The binder covers a mostly helical surface of its target, an RNA polymerase sigma-70 region 4 domain-containing protein. Glutamates dominate this surface, alongside an aromatic patch and an adjoining loop.

Target sequence: MDKQEQKKQYLSAYLLQEAKIERLKRMIDKNPANEKLYKEYIEKSQKIRTEIEEKISAVDDELLSELLFQKYVFGHTLEQVGYIINYSKRQTERLHRKALEKLIL

Starting binder, a 117-residue nanobody: QVQLAESGGGLVQPGGSLRLSCSASGGTDDIFKMGWYRQAPGKQRELVASIVLLSKDYTNYADSVKGRFTISRDNVEKRVYLEMNNLKPEDTAVYYCNARTRSGYYWGQGTQVTVSS

In silico complex, binder last:
Amino acid sequence: MDKQEQKKQYLSAYLLQEAKIERLKRMIDKNPANEKLYKEYIEKSQKIRTEIEEKISAVDDELLSELLFQKYVFGHTLEQVGYIINYSKRQTERLHRKALEKLIL
Amino acid sequence: QVQLAESGGGLVQPGGSLRLSCSASGGTDDIFKMGWYRQAPGKQRELVASIVLLSKDYTNYADSVKGRFTISRDNVEKRVYLEMNNLKPEDTAVYYCNARTRSGYYWGQGTQVTVSS
């Protein structure tokens, strides 16, 4: 797996952890007896989200960091990100590749 | 829609301090990032400082202001501050508040900061 693909996979974990947290919260509602265990899993998932947020915010370019937040934290397509940051789809794809280059894991 | 209002600009001597404030109103629950940009005459608008408001607060600063400026936020009100210390003539600019939401971004009208003898 090349470097760009590894970074995409790392960033894609954010929304997976968000979905896992929501699922775990529903499991607490259904089975309160296991609340302590489910909260431990929620805490682990929250730490993963926080680490990803830290890595994106450390990108030394405001626009590139913004692009990564919009795509991977808020789940927008690159086309949607382009509308949000006021760039064409092609320009946004170029910026995406550059953002992944600047991301340090 | 988000509306932003800056305050706290003014005239100050070199080495002095100012505190800028930015209040956000309207659909503020979608704001995940706020920041300060500045624009001097004949120059492009540049980032000064930003704060991302997610699991934690994550701050970023332009190299030219690191160690002199501090961005912070109010825990209760939708408000961010820029504490500016050891001001220099090259900090003279109109300072703009910016807010980024999940779907767009918004600008304030700006507040003038002038650093002059």

Nothing here is measured; every structure and outcome is a computed prediction. Numbering is sequential along each chain and follows no antibody scheme.

At the start, binder S55, K56 and Y58 in CDR2 meet the target helix carrying T50, E53, E54 and S57. Binder K33 and R100 form salt bridges with target E62 and E66, respectively. Binder F32, V52, L54 and R102 cover the patch formed by target F69 and F74.

## Step 1: S55G/Y105H

The short version for S55G/Y105H: likely far worse binding. In the starting design, binder S55 hydrogen-bonds to target E53, while Y105 in CDR3 only grazes target I84, I85 and N86. The variant cannot be placed reliably, so its contacts are unknown. Glycine may loosen CDR2, but neither substitution is tested alone.

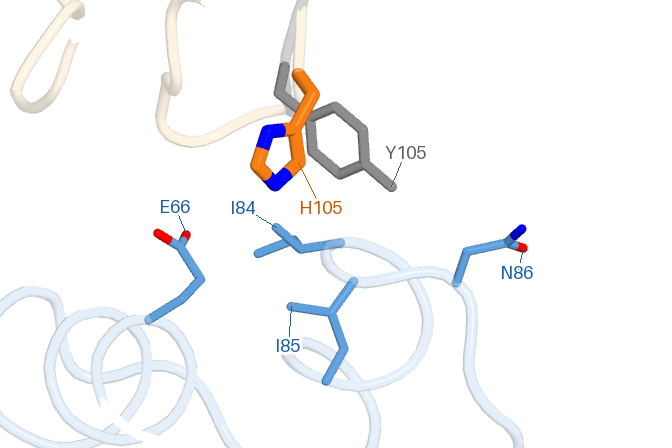
Y105H overlaid on the earlier pose, with the old side chain gray, the new one orange, and target E66, I84, I85 and N86 blue. Each close-up shows one of several predicted models, with close polar atoms joined by dashes; the text follows the consensus of the predictions, so the two can differ.

## Step 2: V52L/R102K

When introduced into this binder, V52L/R102K is predicted to impair binding severely. Leucine in CDR2 still rests on target F69, and lysine in CDR3 keeps arginine's contacts with target F74 and H76. Framework L47 leaves target E62, while new hydrogen bonds appear elsewhere. These contacts do not explain so large a drop.

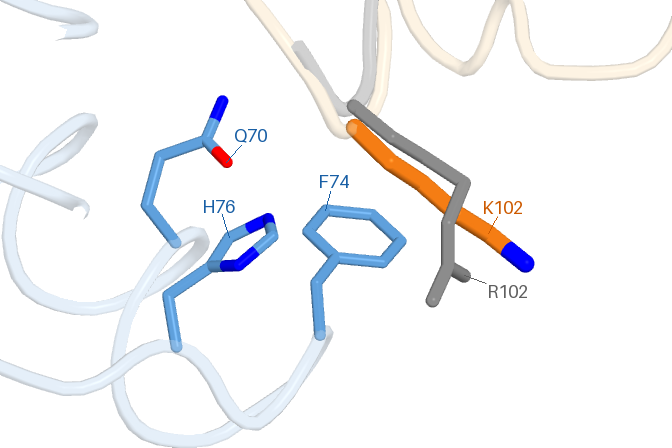
R102K beside target Q70, F74 and H76.

## Step 3: S50A/T101I

Against the target, the S50A/T101I form is predicted to perform worse than the current lead, still the starting design. Alanine removes the CDR2 hydroxyl that bonds to target E62, and binder position 101 in CDR3 loses its backbone hydrogen bond to target Q70. Either loss could matter, since neither nonpolar replacement makes much contact in return.

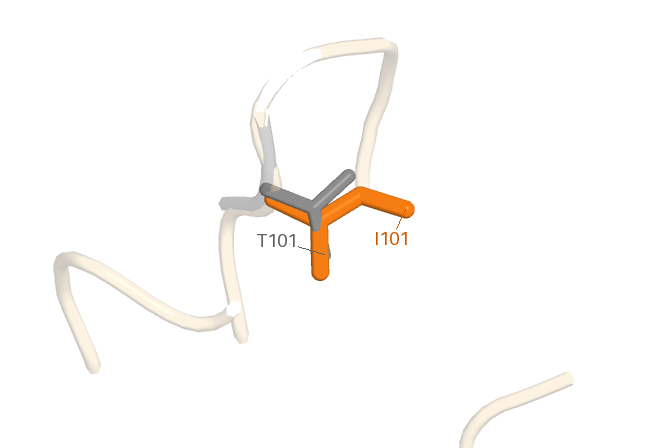
T101I, with no target residue near enough to be drawn.

## Step 4: K33Y

Entry for K33Y, binder against the target: a large predicted regression from the current lead. Binder K33 in CDR1 forms a salt bridge with target E62, and with tyrosine there the complex has no dependable arrangement. This lone substitution suggests that the acidic site needs the positive charge, has no room for a ring, or both.

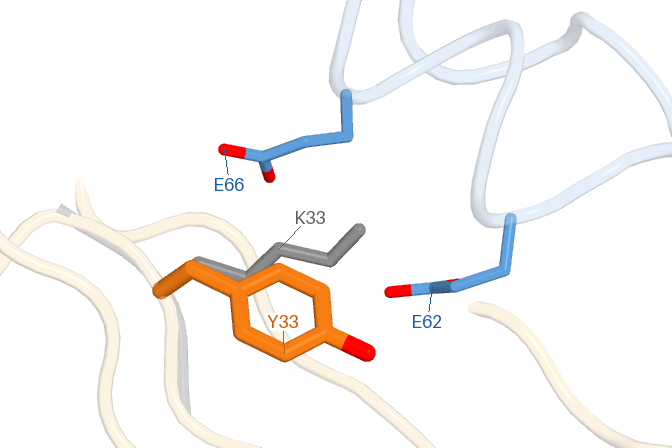
K33Y overlaid on the earlier pose, near target E62 and E66.

## Step 5: F32Y/S55T

In the F32Y/S55T variant, the binder's hold on the target is predicted to be stronger. The CDR1 ring stays on target F69 and F74 but no longer lies against E66. Threonine keeps serine's bonds to target E53, adds one to T50, and nestles against R49 and E53.

Elsewhere, binder Y37 bonds to target E62 and binder L54 reaches target F74. The fuller interface may explain the gain, though the credit cannot be divided. This variant becomes the current lead.

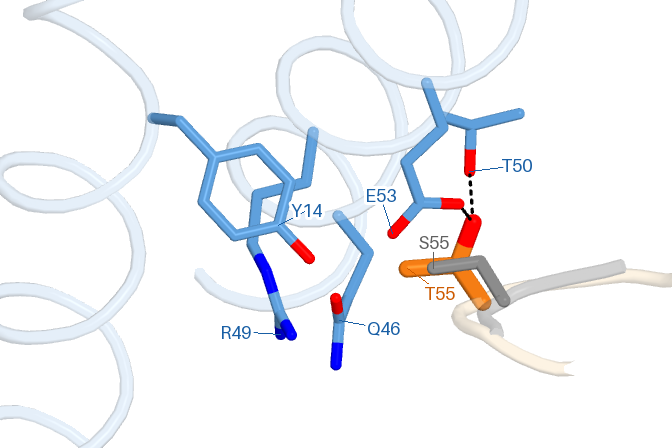
S55T among target R49, T50 and E53.

## Step 6: T55A/R100V

The short version for T55A/R100V: likely worse binding. Of threonine's contacts, alanine keeps only the backbone bond to target E53. In CDR3, valine gives up the salt bridges that R100 makes with target E62 and E66 in the lead. Binder K33 picks up target E66, apparently too little to offset these polar losses.

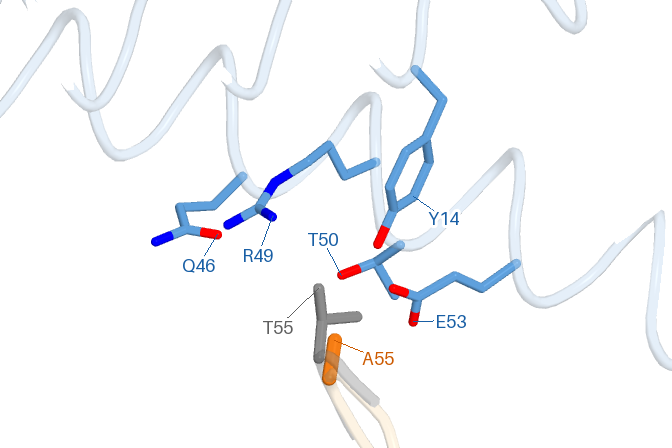
T55A near target R49, T50 and E53.

## Step 7: Y32R/R100Y

Introducing Y32R/R100Y is expected to impair binding sharply. Binder R32 keeps target F74 but leaves F69, pairing with target E18 while approaching the like-charged R49. Binder Y100 trades the salt bridges to target E62 and E66 for contact with Q70 and I84. The pair seems to mismatch both regions, putting charge by the aromatic patch and withdrawing it from the acidic one.

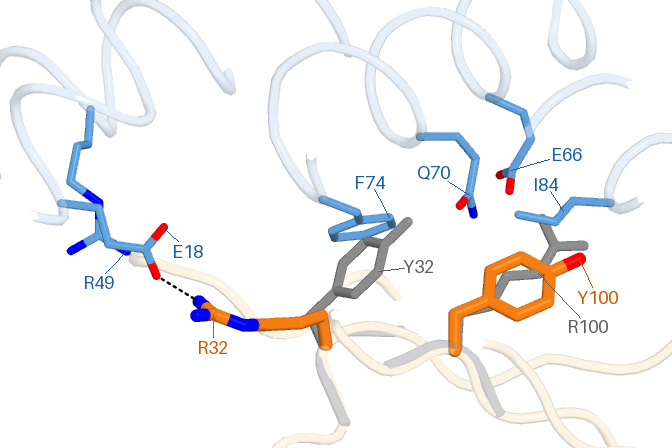
Y32R/R100Y, with the old binder overlaid on the new pose, among target E18, R49, E66, Q70, F74 and I84.

## Step 8: R102N

The R102N form is predicted to perform about on a par with the current lead, which is retained. Like arginine, asparagine lies against target F74 and bonds through its backbone to target H76. A backbone bond needs no particular side chain, and the positive charge appears dispensable here.

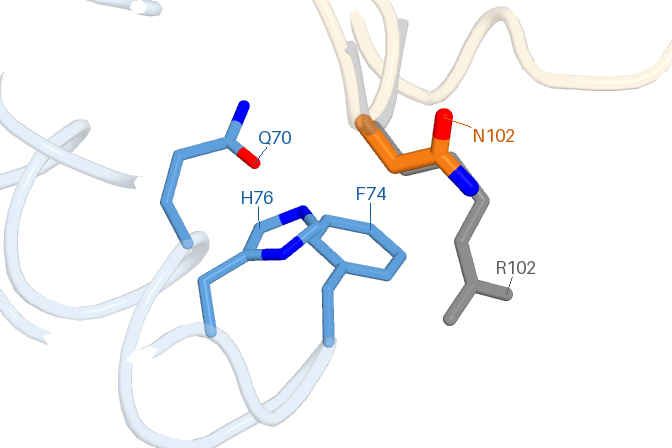
R102N beside target Q70, F74 and H76.

## Step 9: R102Y

Entry for R102Y: a computed regression from the current lead. Tyrosine preserves the contacts with target F74 and H76, and binder T55 gains packing against target T50. The contacts leave the decline unexplained, but an extra ring beside the aromatic patch brings no automatic benefit.

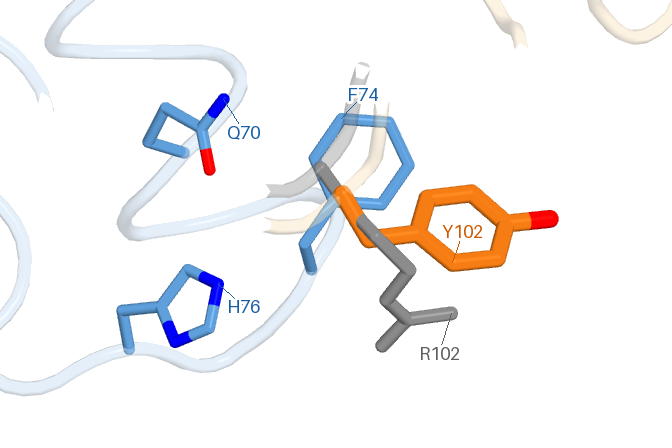
R102Y beside target Q70, F74 and H76.

## Step 10: Y58F/R102I

In the Y58F/R102I variant, the binder's modelled hold is essentially unchanged. Phenylalanine in CDR2 loses tyrosine's hydrogen bonds to target E53 and the T50 backbone but stays seated on that helix. Isoleucine still touches target F74, while its backbone bond moves from H76 to Q70.

Binder N60 gains a bond to the backbone of target S57, and binder K56 loses its salt bridge to target E54. Gains and losses may cancel, and the pair is not carried forward.

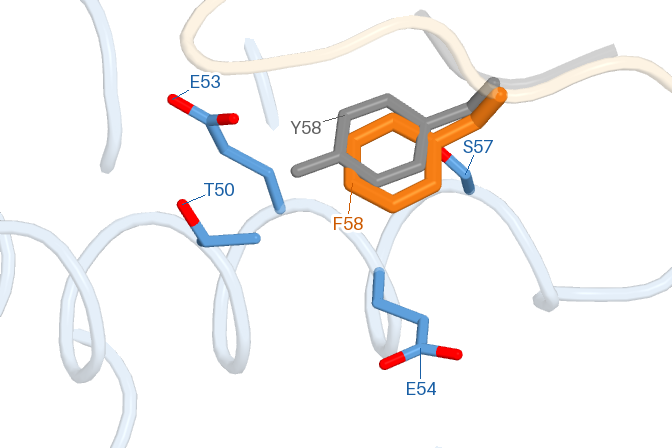
Y58F against target T50, E53, E54 and S57.

## Step 11: Y32R/R102F

The short version for Y32R/R102F: likely much worse binding. Arginine at binder position 32 again loses target F69. Binder F102 touches target F74 and H76, but the CDR3 backbone bonds to target H76 and Q70 disappear, as does the bridge from binder R100 to target E62. Both Y32R variants fare badly, which suggests that the CDR1 ring matters, although neither isolates it.

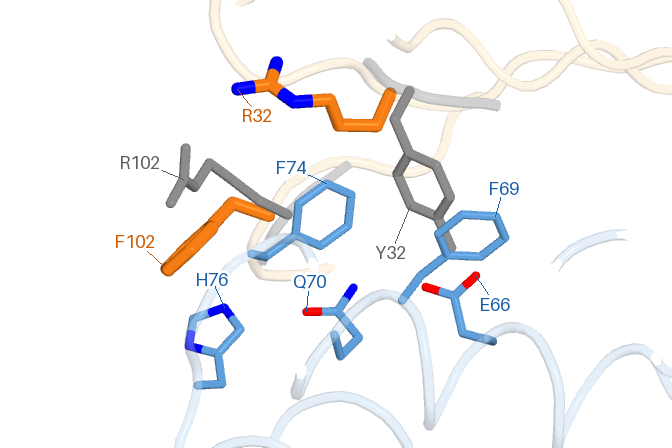
Y32R/R102F around target E66, F69, Q70, F74 and H76.

## Step 12: T55S/R102T

When introduced into the lead, T55S/R102T improves predicted binding. The restored serine keeps its bonds to target E53 while shedding threonine's extra contacts. Binder T102 meets target F74 and H76 as arginine does, and framework N60 gains a hydrogen bond to the backbone of target S57. That bond may help, but the contacts give no clear explanation. Both substitutions enter the current lead.

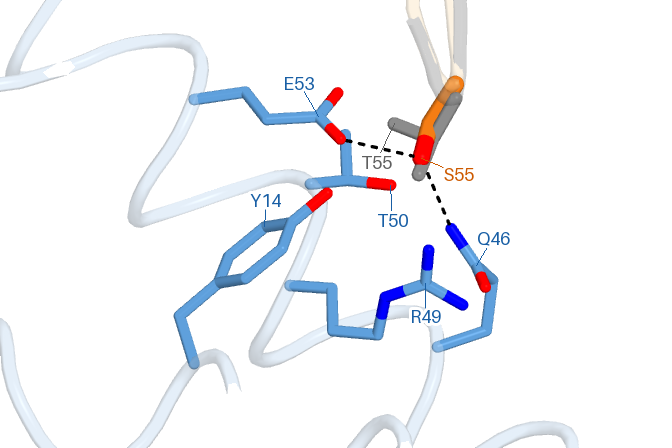
T55S near target R49, T50 and E53.

## Step 13: Y32G/S50R

Against the target, the Y32G/S50R form is expected to perform far worse than the current lead. Glycine removes the ring covering target F69 and F74. Binder S50, by now only brushing target E62, becomes a much longer residue that may crowd the interface despite its complementary charge. No trustworthy pose emerges to check either idea.

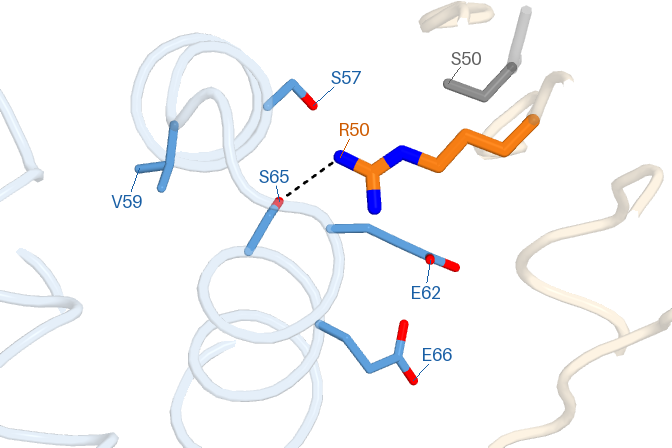
S50R near target S57, E62, S65 and E66.

## Step 14: R100Y

Entry for R100Y: a predicted regression from the current lead. Tyrosine still leans on target E66 but cannot replace arginine's salt bridge, and binder Y37 loses its bond to target E62. With the substitution now isolated, the likely lesson is that packing alone serves this glutamate less well than an opposite charge.

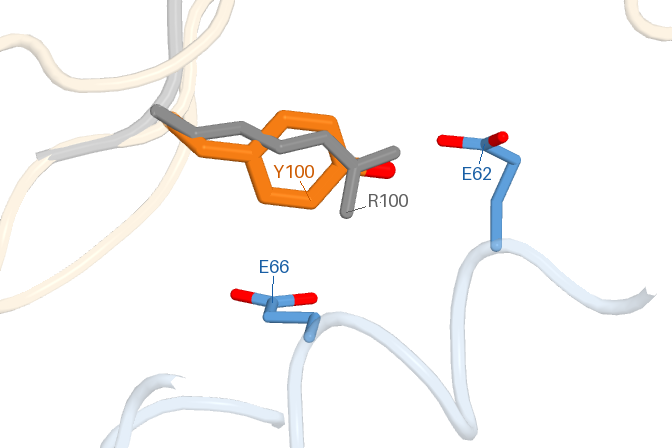
R100Y beside target E62 and E66.

## Step 15: S55T/S103F

In the S55T/S103F variant, the binder's computed hold is weaker. Threonine regains its contacts with target R49 and T50, while binder N60 loses its bond to target S57. In CDR3, S103 only skims target Q70 and I84, and phenylalanine merely skims I84, possibly leaving a hydrophobic ring exposed. S55T has now appeared in both a gain and a loss, so its own effect remains unsettled.

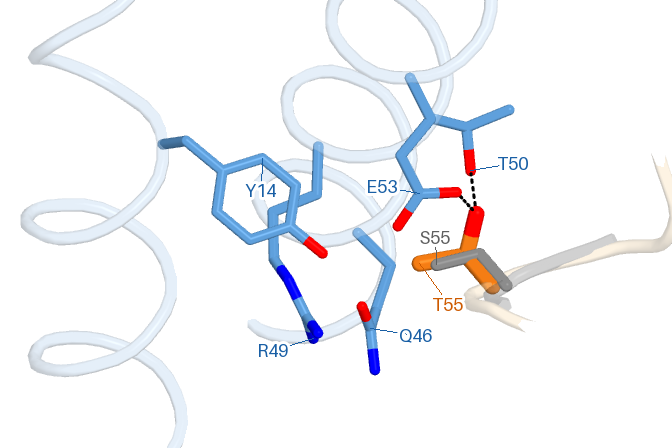
S55T beside target R49, T50 and E53.

## Step 16: L54P/S55R

The short version for L54P/S55R: likely far worse binding. In the lead, binder L54 spans target E53, F69 and F74, and binder S55 bonds to E53. The variant finds no convincing placement. Proline may distort CDR2, and arginine may be too large for serine's niche.

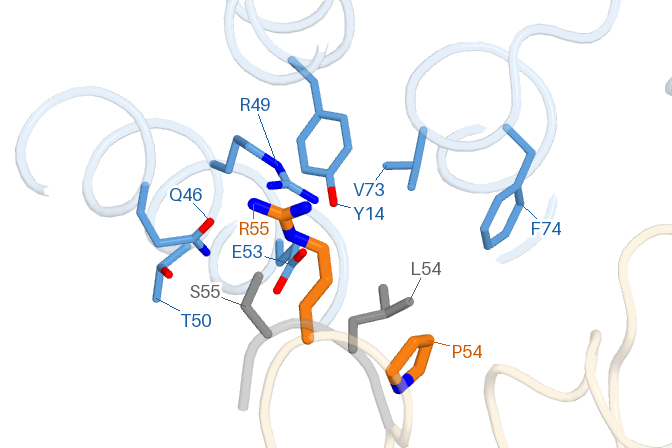
L54P/S55R overlaid on the earlier pose, near target R49, T50, E53, V73 and F74.

## Step 17: Y58F

Introduced alone, Y58F is predicted to improve binding, and it joins the current lead. The ring stays against target E53, E54 and S57, while the hydroxyl's bonds to T50 and E53 vanish. Binder S55 now bonds to target T50, and binder Y105 to target N86.

The ring seems to be the useful part, with serine able to serve the nearby polar groups. The neutral result in step 10 involves different residues at binder positions 55 and 102, so context may matter.

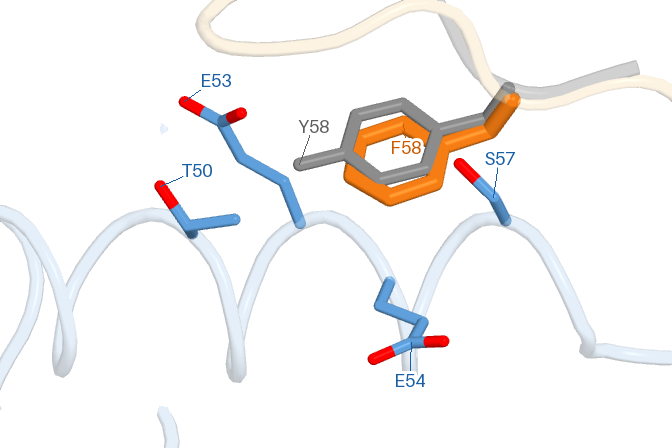
Y58F against target T50, E53, E54 and S57.

## Step 18: L54F/R100K

The L54F/R100K form is predicted to perform far worse than the current lead. Phenylalanine keeps leucine's partners and adds target V73, while lysine moves the salt bridge from target E66 to E62. Binder Y32 and K33 gain contacts with target E66, but binder S55 loses its backbone bond to target E53, and binder Y105 its bond to target N86. The larger ring may displace CDR2, though lysine could equally be responsible.

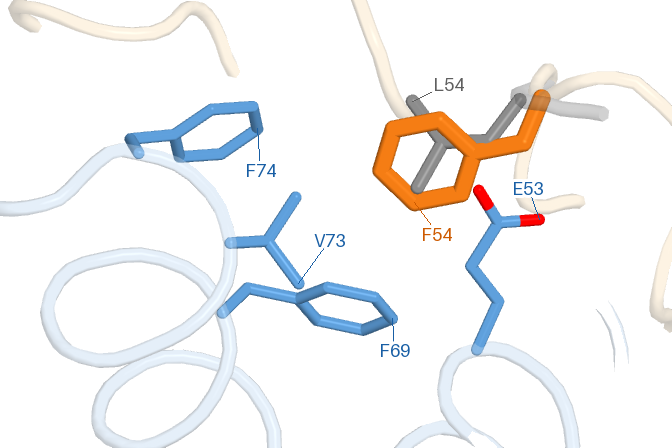
L54F among target E53, F69, V73 and F74.

## Step 19: Y32H

Entry for Y32H: a predicted regression from the current lead. Histidine keeps contact with target F69 and F74 and adds a hydrogen bond to E66. Binder Y105 exchanges its bond to target N86 for packing against target E66. A smaller, more polar ring plausibly covers the aromatic patch less well, despite the new bond.

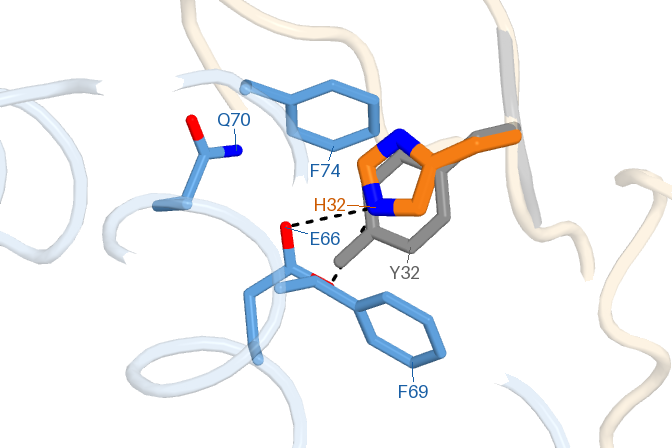
Y32H beside target E66, F69, Q70 and F74.

## The resulting design

The best design is the lead from step 17, carrying F32Y/Y58F/R102T, with position 55 back at its original serine. It is predicted to bind far better than the start, and its interface is modelled with confidence.

Final sequence: QVQLAESGGGLVQPGGSLRLSCSASGGTDDIYKMGWYRQAPGKQRELVASIVLLSKDFTNYADSVKGRFTISRDNVEKRVYLEMNNLKPEDTAVYYCNARTTSGYYWGQGTQVTVSS

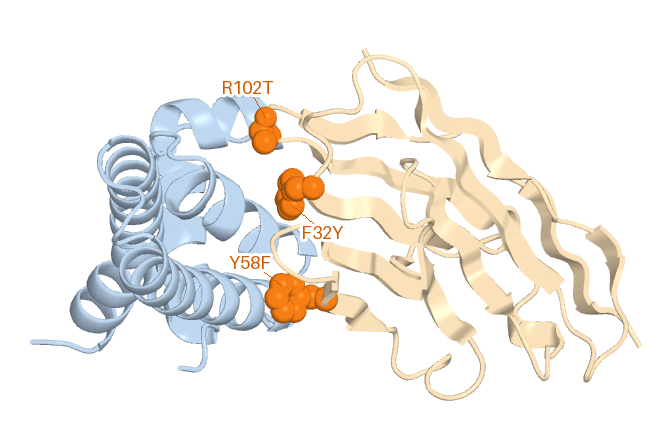
The whole final complex, with the target pale blue, the binder pale orange, and the side chains of F32Y/Y58F/R102T as orange spheres.

## What this target wants

The predictions favor positive charge facing target E62 and E66, supplied by binder K33 and R100. Over target F69 and F74, they favor a large aromatic residue at binder position 32, with tyrosine preferred to histidine, supported by the aliphatic V52 and L54.

Along the helix around target E53, the favored binder has a small hydroxyl-bearing residue at 55 and phenylalanine at 58. Its CDR3 backbone bonds from 101 and 102 to target Q70 and H76. Binder position 102 appears to need no charge, and threonine occupies it in the best design.

The predictions argue directly against tyrosine at binder positions 33, 100 and 102. Less certainly, because the evidence comes from pairs, they disfavor losing the ring at 32, losing the hydroxyl at 55, enlarging 50, 52 or 54, and placing proline at 54. Added contacts alone are a poor guide here, since several variants gain them and still lose predicted affinity.